Student: A positively charged lysine sits on a strand of our target, a bacterial RNase H type-1 domain-containing protein. How does the nanobody meet it?

Target sequence: MRVYSDGAARGNRGPAGAEAVLMNAEGAVVARLGKFLGHQTNNYAEYMGLLIGLQHAKSLGAREVEVFADSELLIRQLGGKYQVKSPTLKPLFQEAQKLLATFGKVKLAHVPRAQNAEADEMSNRAIDERMQPASGRRAPRPPA

Starting nanobody: EVQLVESGGGLVQAGGSLRLSCVASGIISAIYELAWYRQPPGNERDWVATIIVGVPEYADSVKGRFTVSRDNAKNTLYLQMNSLEPEDTATYYCWDDDRRIWGQGTLVTVSS

The two are predicted to dock like this:
Amino acid sequence: MRVYSDGAARGNRGPAGAEAVLMNAEGAVVARLGKFLGHQTNNYAEYMGLLIGLQHAKSLGAREVEVFADSELLIRQLGGKYQVKSPTLKPLFQEAQKLLATFGKVKLAHVPRAQNAEADEMSNRAIDERMQPASGRRAPRPPA
Amino acid sequence: EVQLVESGGGLVQAGGSLRLSCVASGIISAIYELAWYRQPPGNERDWVATIIVGVPEYADSVKGRFTVSRDNAKNTLYLQMNSLEPEDTATYYCWDDDRRIWGQGTLVTVSS
Repeated sequence: MRVYSDGAARGNRGPAGAEAVLMNAEGAVVARLGKFLGHQTNNYAEYMGLLIGLQHAKSLGAREVEVFADSELLIRQLGGKYQVKSPTLKPLFQEAQKLLATFGKVKLAHVPRAQNAEADEMSNRAIDERMQPASGRRAPRPPA
Repeated sequence: EVQLVESGGGLVQAGGSLRLSCVASGIISAIYELAWYRQPPGNERDWVATIIVGVPEYADSVKGRFTVSRDNAKNTLYLQMNSLEPEDTATYYCWDDDRRIWGQGTLVTVSS
């Protein structure tokens, strides 16, 4: 299973979205994922894109995963090259390590943003849909 | 049709523990954000805890006492409540943020 993940935030700690595109070994898209995150940083959103992608790949029964992400920081942190010092990012990093450990084979790769354009579009779409007047956030209305 | 069904509520003495369950109908593999809210008698619904994938967040009033978790194989969200206080008395609801649906609620009463 190939997982192309990304995240976007509008401005520093502005509206943020997570995204992932999952492809099988034949190159066919099996899932397109998007999630509005509220107000978060770019780094937070990029980690969440990976997390939703990995959870979905696991639920589809994937035993091996190749992760492709635009964030060089994320790839280097998960590869053991950089320490995770941020208190906000550390729990996301730990969850990503935990999920990756459940796969039989893992490959991590940094890809340029142009090659990750489809995942980037999904994160922006998730933001736009939640910024519409009918969208709620963490304090949803009670049922009618 | 997707539904959420809470259970595990009841009467408990202060200092006691309860475990709430929220079972989702259908497949929850695409449900990334799940949460617990509570509505004390005569009050508005308050946020308690959220779990996005496996990453939890808590309201300050419950940190260290409550633990949210999920078991995707069982389509179930859990809330472990320890060291319960009378102010924890409320109807507890689970919330699926991805599908924008509520459960029916389960009543927790904490007696002094």

Tutor: That lysine, K35, forms salt bridges with the binder's E33, D97 and D98, numbering sequentially along each chain. Nearby, CDR1 and CDR2 lie against target helices, and framework aromatics meet a proline-rich target loop. All structures and outcomes here are computed, so experiments might tell a different story.

Student: The first candidate is Y32N+V53I. Binder Y32 touches target L33 and I52 and hydrogen-bonds to H56, while binder V53 rests against target L51, I52, Q55 and E95.

Tutor: By the model it is less likely to bind, so the start remains the running best. I53 keeps the same neighbors, but N32 finds no lasting partner, the binder moves, and its E33 loses target K35. Asparagine may be too small and polar there.

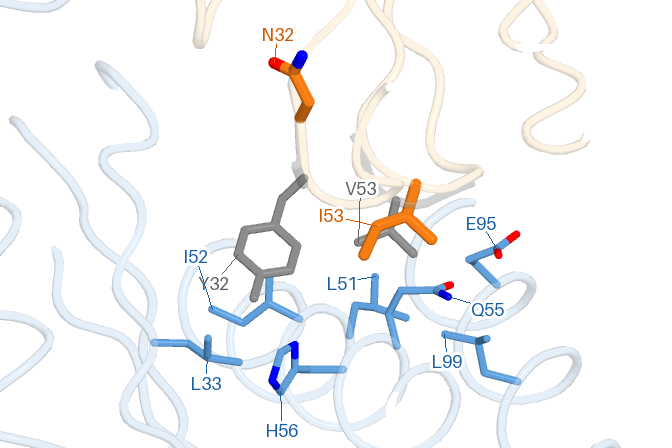
Y32N+V53I near target L33, I52, Q55 and H56, with old side chains gray, new ones orange and target residues blue. Each close-up shows one of several predicted models, with close polar atoms joined by dashes; the text goes by what most predictions agree on, which may be fewer bonds.

Student: What about V55I+D97I? Binder V55 touches target P91, L92 and E95, and binder D97 pairs with target K35 and R130.

Tutor: This is more likely to bind, by the model, and becomes the running best. I55 keeps valine's partners, while I97 gives up its salt bridges and only grazes target R130. Isoleucine's extra carbon may improve packing at 55, though neither replacement is isolated.

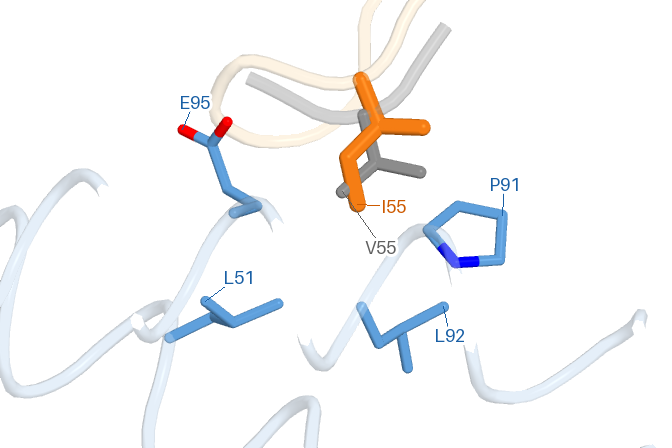
V55I beside target L51, P91, L92 and E95.

Student: Then A30S+Y32L+I97D? Binder A30 brushes target L33 and H56, Y32 now lies against target L33, K35 and I52, and I97 grazes target R130.

Tutor: The model rates it more likely to bind, and all three carry forward. With the binder repositioned, L32 adds target Q55 to tyrosine's contacts, D97 regains its salt bridges, and S30 skims target S59. Better nonpolar fit and restored charge pairing could both contribute.

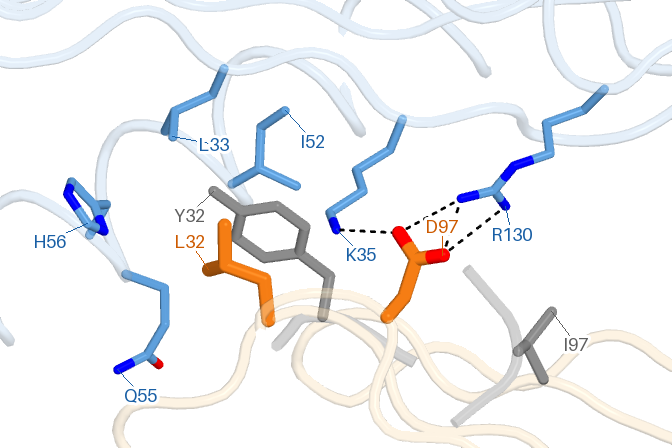
Y32L and I97D with target L33, K35, I52, Q55 and R130.

Student: And S29G+E57Q? Binder S29 has a backbone hydrogen bond to target Q55, and binder E57 hydrogen-bonds to target Q40 and Y44.

Tutor: It becomes the running best, being more likely to bind in the model. G29 has no stable contact, but neighboring S30 now touches and hydrogen-bonds to target H56. Q57 bonds to target R137 and the backbone of L37. Glycine may let CDR1 settle, and glutamine, unlike glutamate, can donate hydrogen bonds as well as accept them.

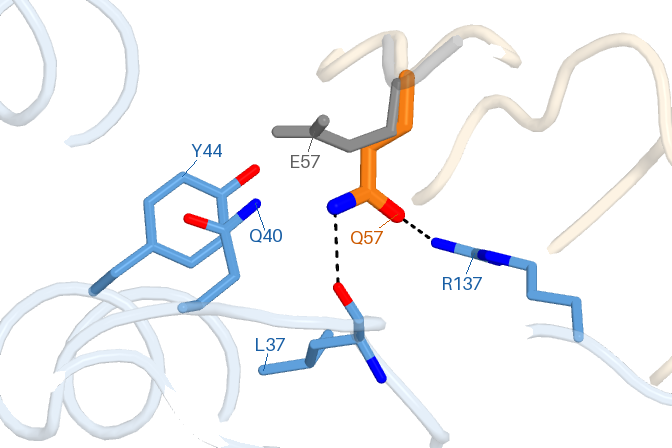
E57Q among target L37, Q40, Y44 and R137.

Student: How about T50F+V53T+I55M? Binder T50 brushes target R137, V53 meets target L51, I52 and Q55, and I55 now sits against target M48, L51 and L92.

Tutor: The prediction is far less likely to bind, so none is kept. F50 reaches target L37, T53 keeps valine's neighbors, and M55 trades target L51 for P91 and E95. Binder Q57 loses target R137. A hydroxyl among nonpolar groups, or crowding by phenylalanine, could be responsible.

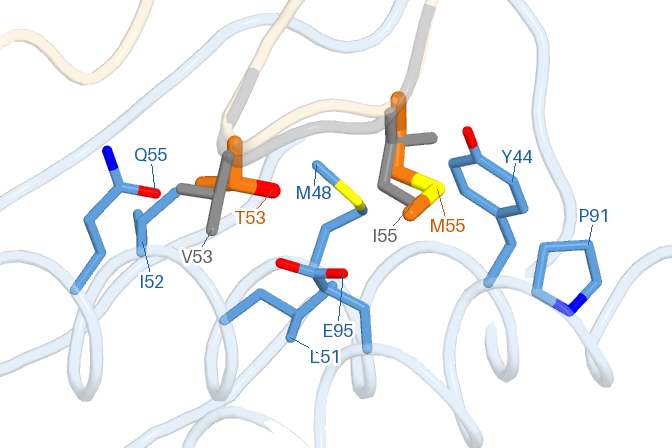
V53T and I55M near target M48, L51, I52, Q55 and P91.

Student: What of S30L+I55V? Binder S30 bonds to target H56, and I55 touches target M48, L51 and L92.

Tutor: Less likely to bind, says the model, and the running best stands. L30 still touches target H56 but cannot offer serine's hydrogen bond, and the shorter V55 loses target L51. Either loss could matter.

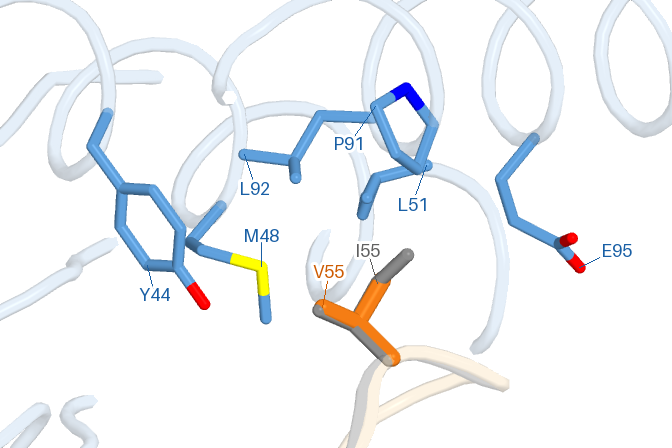
I55V near target M48, L51 and L92.

Student: Next is E33D+D98G. Both original binder residues form salt bridges with target K35.

Tutor: That pair is dropped as far less likely to bind, by the model. D33 keeps its salt bridge but no longer lies against the lysine, and G98 makes no lasting contact. The binder shifts, and its S30 leaves target H56. The acids' reach and charge may help hold the orientation.

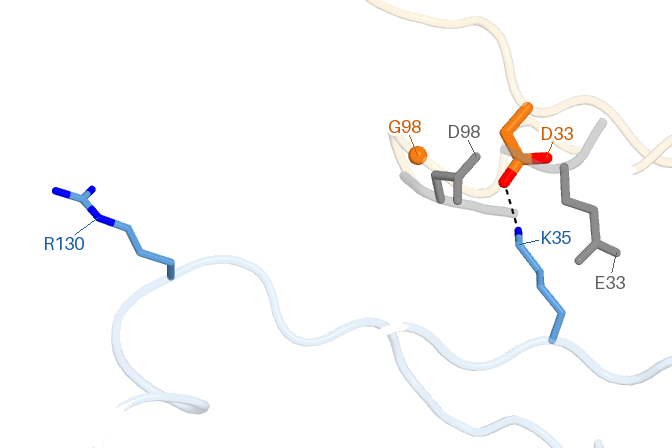
E33D+D98G with target K35 and R130.

Student: And L32D+I55V? Binder L32 now touches target L33, K35, I52, Q55 and H56, while I55 meets target M48, L51 and L92.

Tutor: The model finds it far less likely to bind, and it is set aside. D32 only skims target I52, Q55 and H56, and V55 again loses target L51. The earlier candidate containing I55V suffered less, which suggests that a charge suits leucine's partly nonpolar niche poorly.

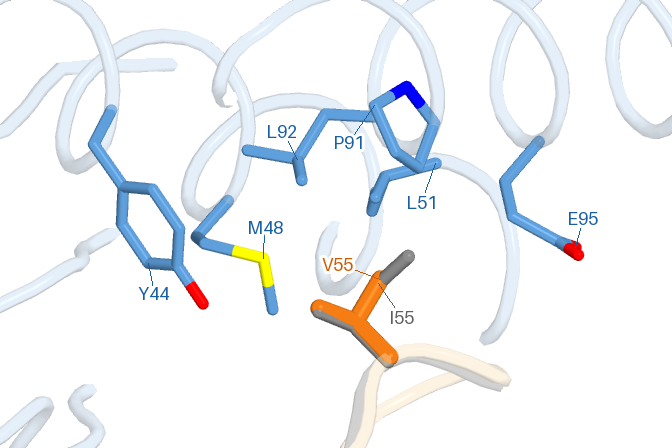
I55V with target M48, L51, P91 and L92.

Student: What happens with S30K+L32Q+I55W? Binder S30 bonds to target H56, L32 spans target L33 through H56, and I55 touches target M48, L51 and L92.

Tutor: It is far less likely to bind, by the model, and is not adopted. The binder cannot be placed reliably, so there are no new contacts to interpret. Tryptophan's bulk or glutamine's polarity might interfere, but that is conjecture.

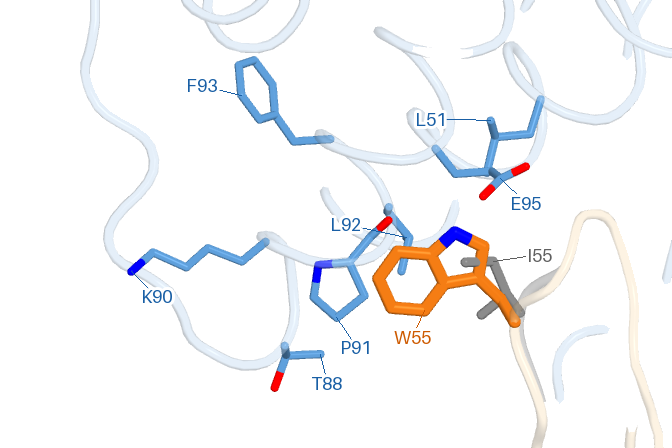
I55W laid onto the earlier design's pose, near target L51, P91, L92 and E95.

Student: Consider S30Q+D97E+D98W. Binder S30 bonds to target H56, D97 pairs with target K35 and R130, and D98 with target K35.

Tutor: The running best stays, since this is predicted far less likely to bind. In an altered pose, Q30 brushes target S59, E97 grazes target K35, and W98 lies against target L33 and K35. The salt bridges from both CDR3 positions vanish, suggesting that retaining a negative charge is not enough without the geometry.

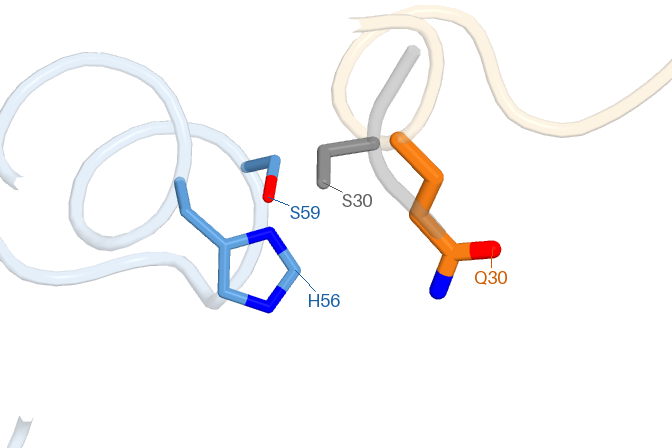
S30Q beside target H56 and S59.

Student: What about D98R+R100F? Binder D98 pairs with target K35, while binder R100 touches target P143 and sits near the like-charged R130.

Tutor: By the model, this is far less likely to bind and goes no further. The binder moves, R98 merely brushes target H56, and F100 finds no regular partner. Swapping the lysine's acidic partner for a positive charge probably outweighs any repulsion relieved at 100.

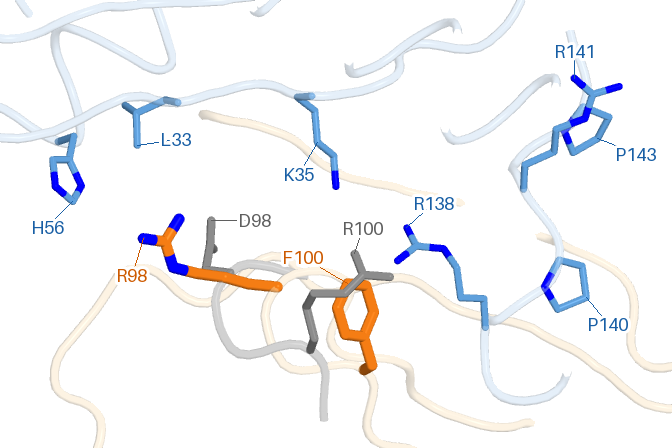
D98R+R100F with target K35, H56 and P143.

Student: And L32Y+W95M? Binder L32 touches target L33, K35, I52, Q55 and H56, and binder W95 rests on target P140 and P142.

Tutor: Both are discarded, as the model makes the pair far less likely to bind. In a shifted pose, Y32 hydrogen-bonds to target H56 and touches Q55 but misses the rest. M95 loses the prolines, and binder W102 loses target P142. Flat aromatic rings stack well against proline, which methionine probably cannot imitate.

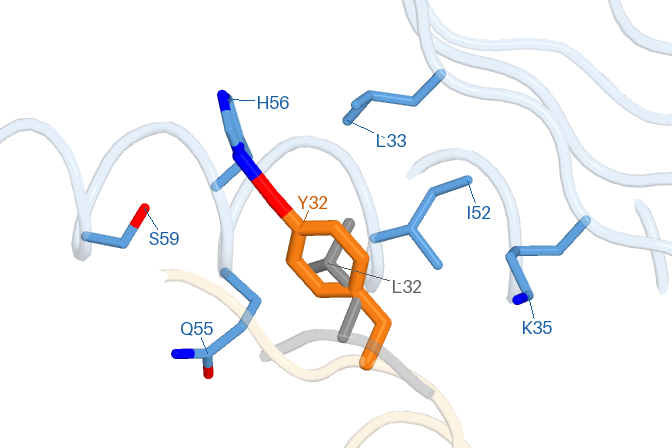
L32Y near target L33, K35, I52, Q55 and H56.

Student: How does L32T+E33D fare? Binder L32 has those same neighbors, and E33 both lies along target K35 and pairs with it.

Tutor: It comes out far less likely to bind in the model, leaving the running best unchanged. D33 preserves both interactions with the lysine, but T32 has no dependable contact and the binder is displaced. Threonine seems too short and polar to stand in for leucine.

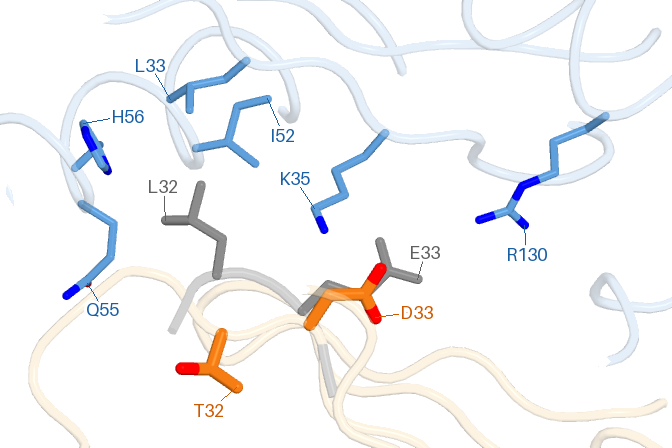
L32T+E33D with target L33, K35, I52 and H56.

Student: Then T50D+Q57Y? Binder T50 grazes target R137, and Q57 hydrogen-bonds to target R137 and the L37 backbone.

Tutor: The model judges it far less likely to bind, so neither is retained. D50 gains a salt bridge to target R137, and Y57 touches and hydrogen-bonds to target Y44. These attractive contacts don't explain the result, though losing glutamine's bonds or stripping water from aspartate may cost more than they return.

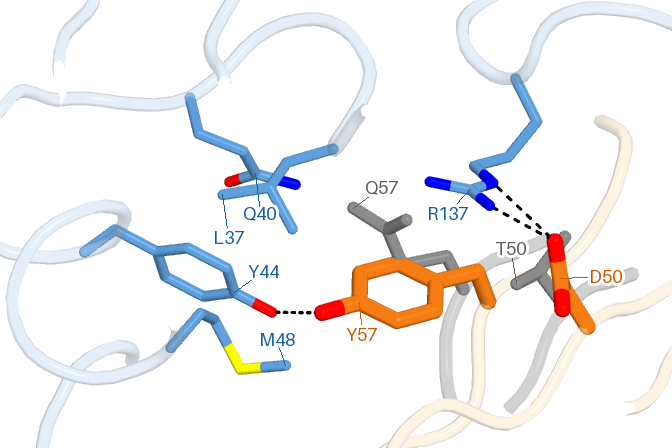
T50D+Q57Y among target L37, Y44 and R137.

Student: What of S30Q+V53A? Binder S30 bonds to target H56, and V53 touches target L51, I52 and Q55.

Tutor: This one is less likely to bind, by the model, and is left behind. Q30 trades target H56 for a hydrogen bond to Q55 and contact with S59, while A53 loses target Q55. Glutamine may overshoot serine's spot, and alanine may underfill valine's.

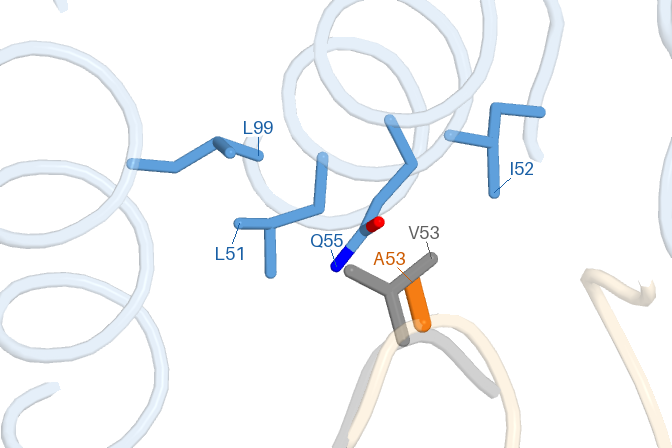
V53A beside target L51, I52 and Q55.

Student: And I52L+D97Y+D98L? The binder's I52 touches target M48, D97 pairs with target K35 and R130, and D98 with target K35.

Tutor: Far less likely to bind is the prediction, and the running best holds. No trustworthy arrangement of the complex emerges. Removing both CDR3 acids opposite a basic patch is a plausible cause, but I52L cannot be cleared.

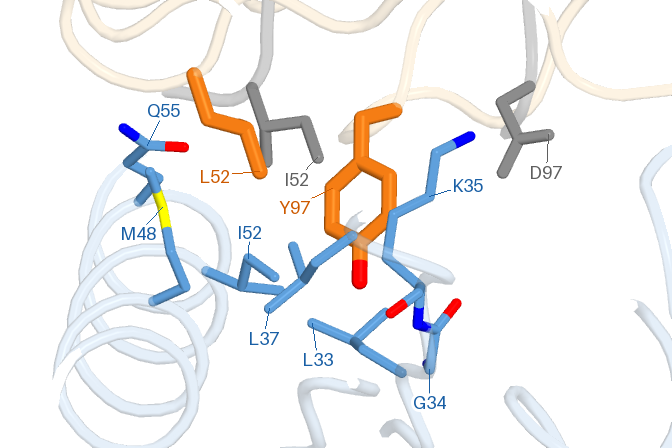
I52L and D97Y near target K35, L37 and M48.

Student: What about L32G+E33D? Binder L32 touches target L33, K35, I52, Q55 and H56, and E33 lies along target K35 in a salt bridge.

Tutor: The model rates it far less likely to bind, and it is not carried forward. D33 still holds the lysine, but G32 loses leucine's contacts, the binder reorients, and its S30 leaves target H56. An emptied niche at 32 is a likely reason, although E33D is never tested alone.

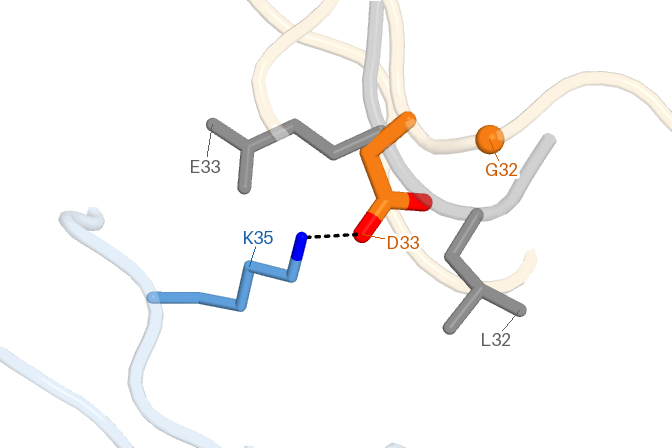
L32G+E33D beside target K35, with the old binder laid onto the new pose.

Student: Which design is best overall?

Tutor: The one carrying S29G+A30S+Y32L+V55I+E57Q. It is far more likely to bind than the start, by the model, and its interface is confidently predicted.

Final nanobody: EVQLVESGGGLVQAGGSLRLSCVASGIIGSILELAWYRQPPGNERDWVATIIVGIPQYADSVKGRFTVSRDNAKNTLYLQMNSLEPEDTATYYCWDDDRRIWGQGTLVTVSS

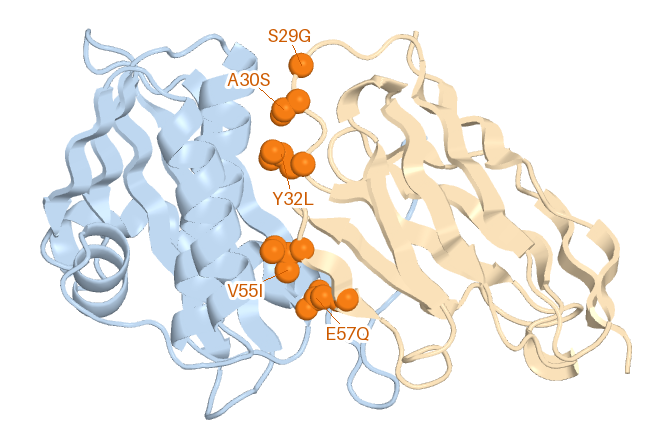
The whole final complex, with the target pale blue, the binder pale orange and side chains that differ from the start as orange spheres.

Student: So what does this target want from a binder?

Tutor: The predictions favor medium-sized nonpolar side chains against its helices: binder L32 between target L33 and I52, V53 against target L51 and I52, and I55 against target M48, L51 and L92. They favor acids at binder 33, 97 and 98 around target K35, although one improved candidate does without D97. Neutral hydrogen bonders suit the edges, with a small serine at binder 30 for target H56 and glutamine at 57 for target L37 and R137. Binder aromatics Y37, W95 and W102 cover the target's proline-rich loop.

Since replacements always come in groups, each preference is an inference. Still, the predictions argue against small or polar residues at binder 32, long ones at 30, shrinking or enlarging I55, and giving up the acid at 98 or the ring at 95.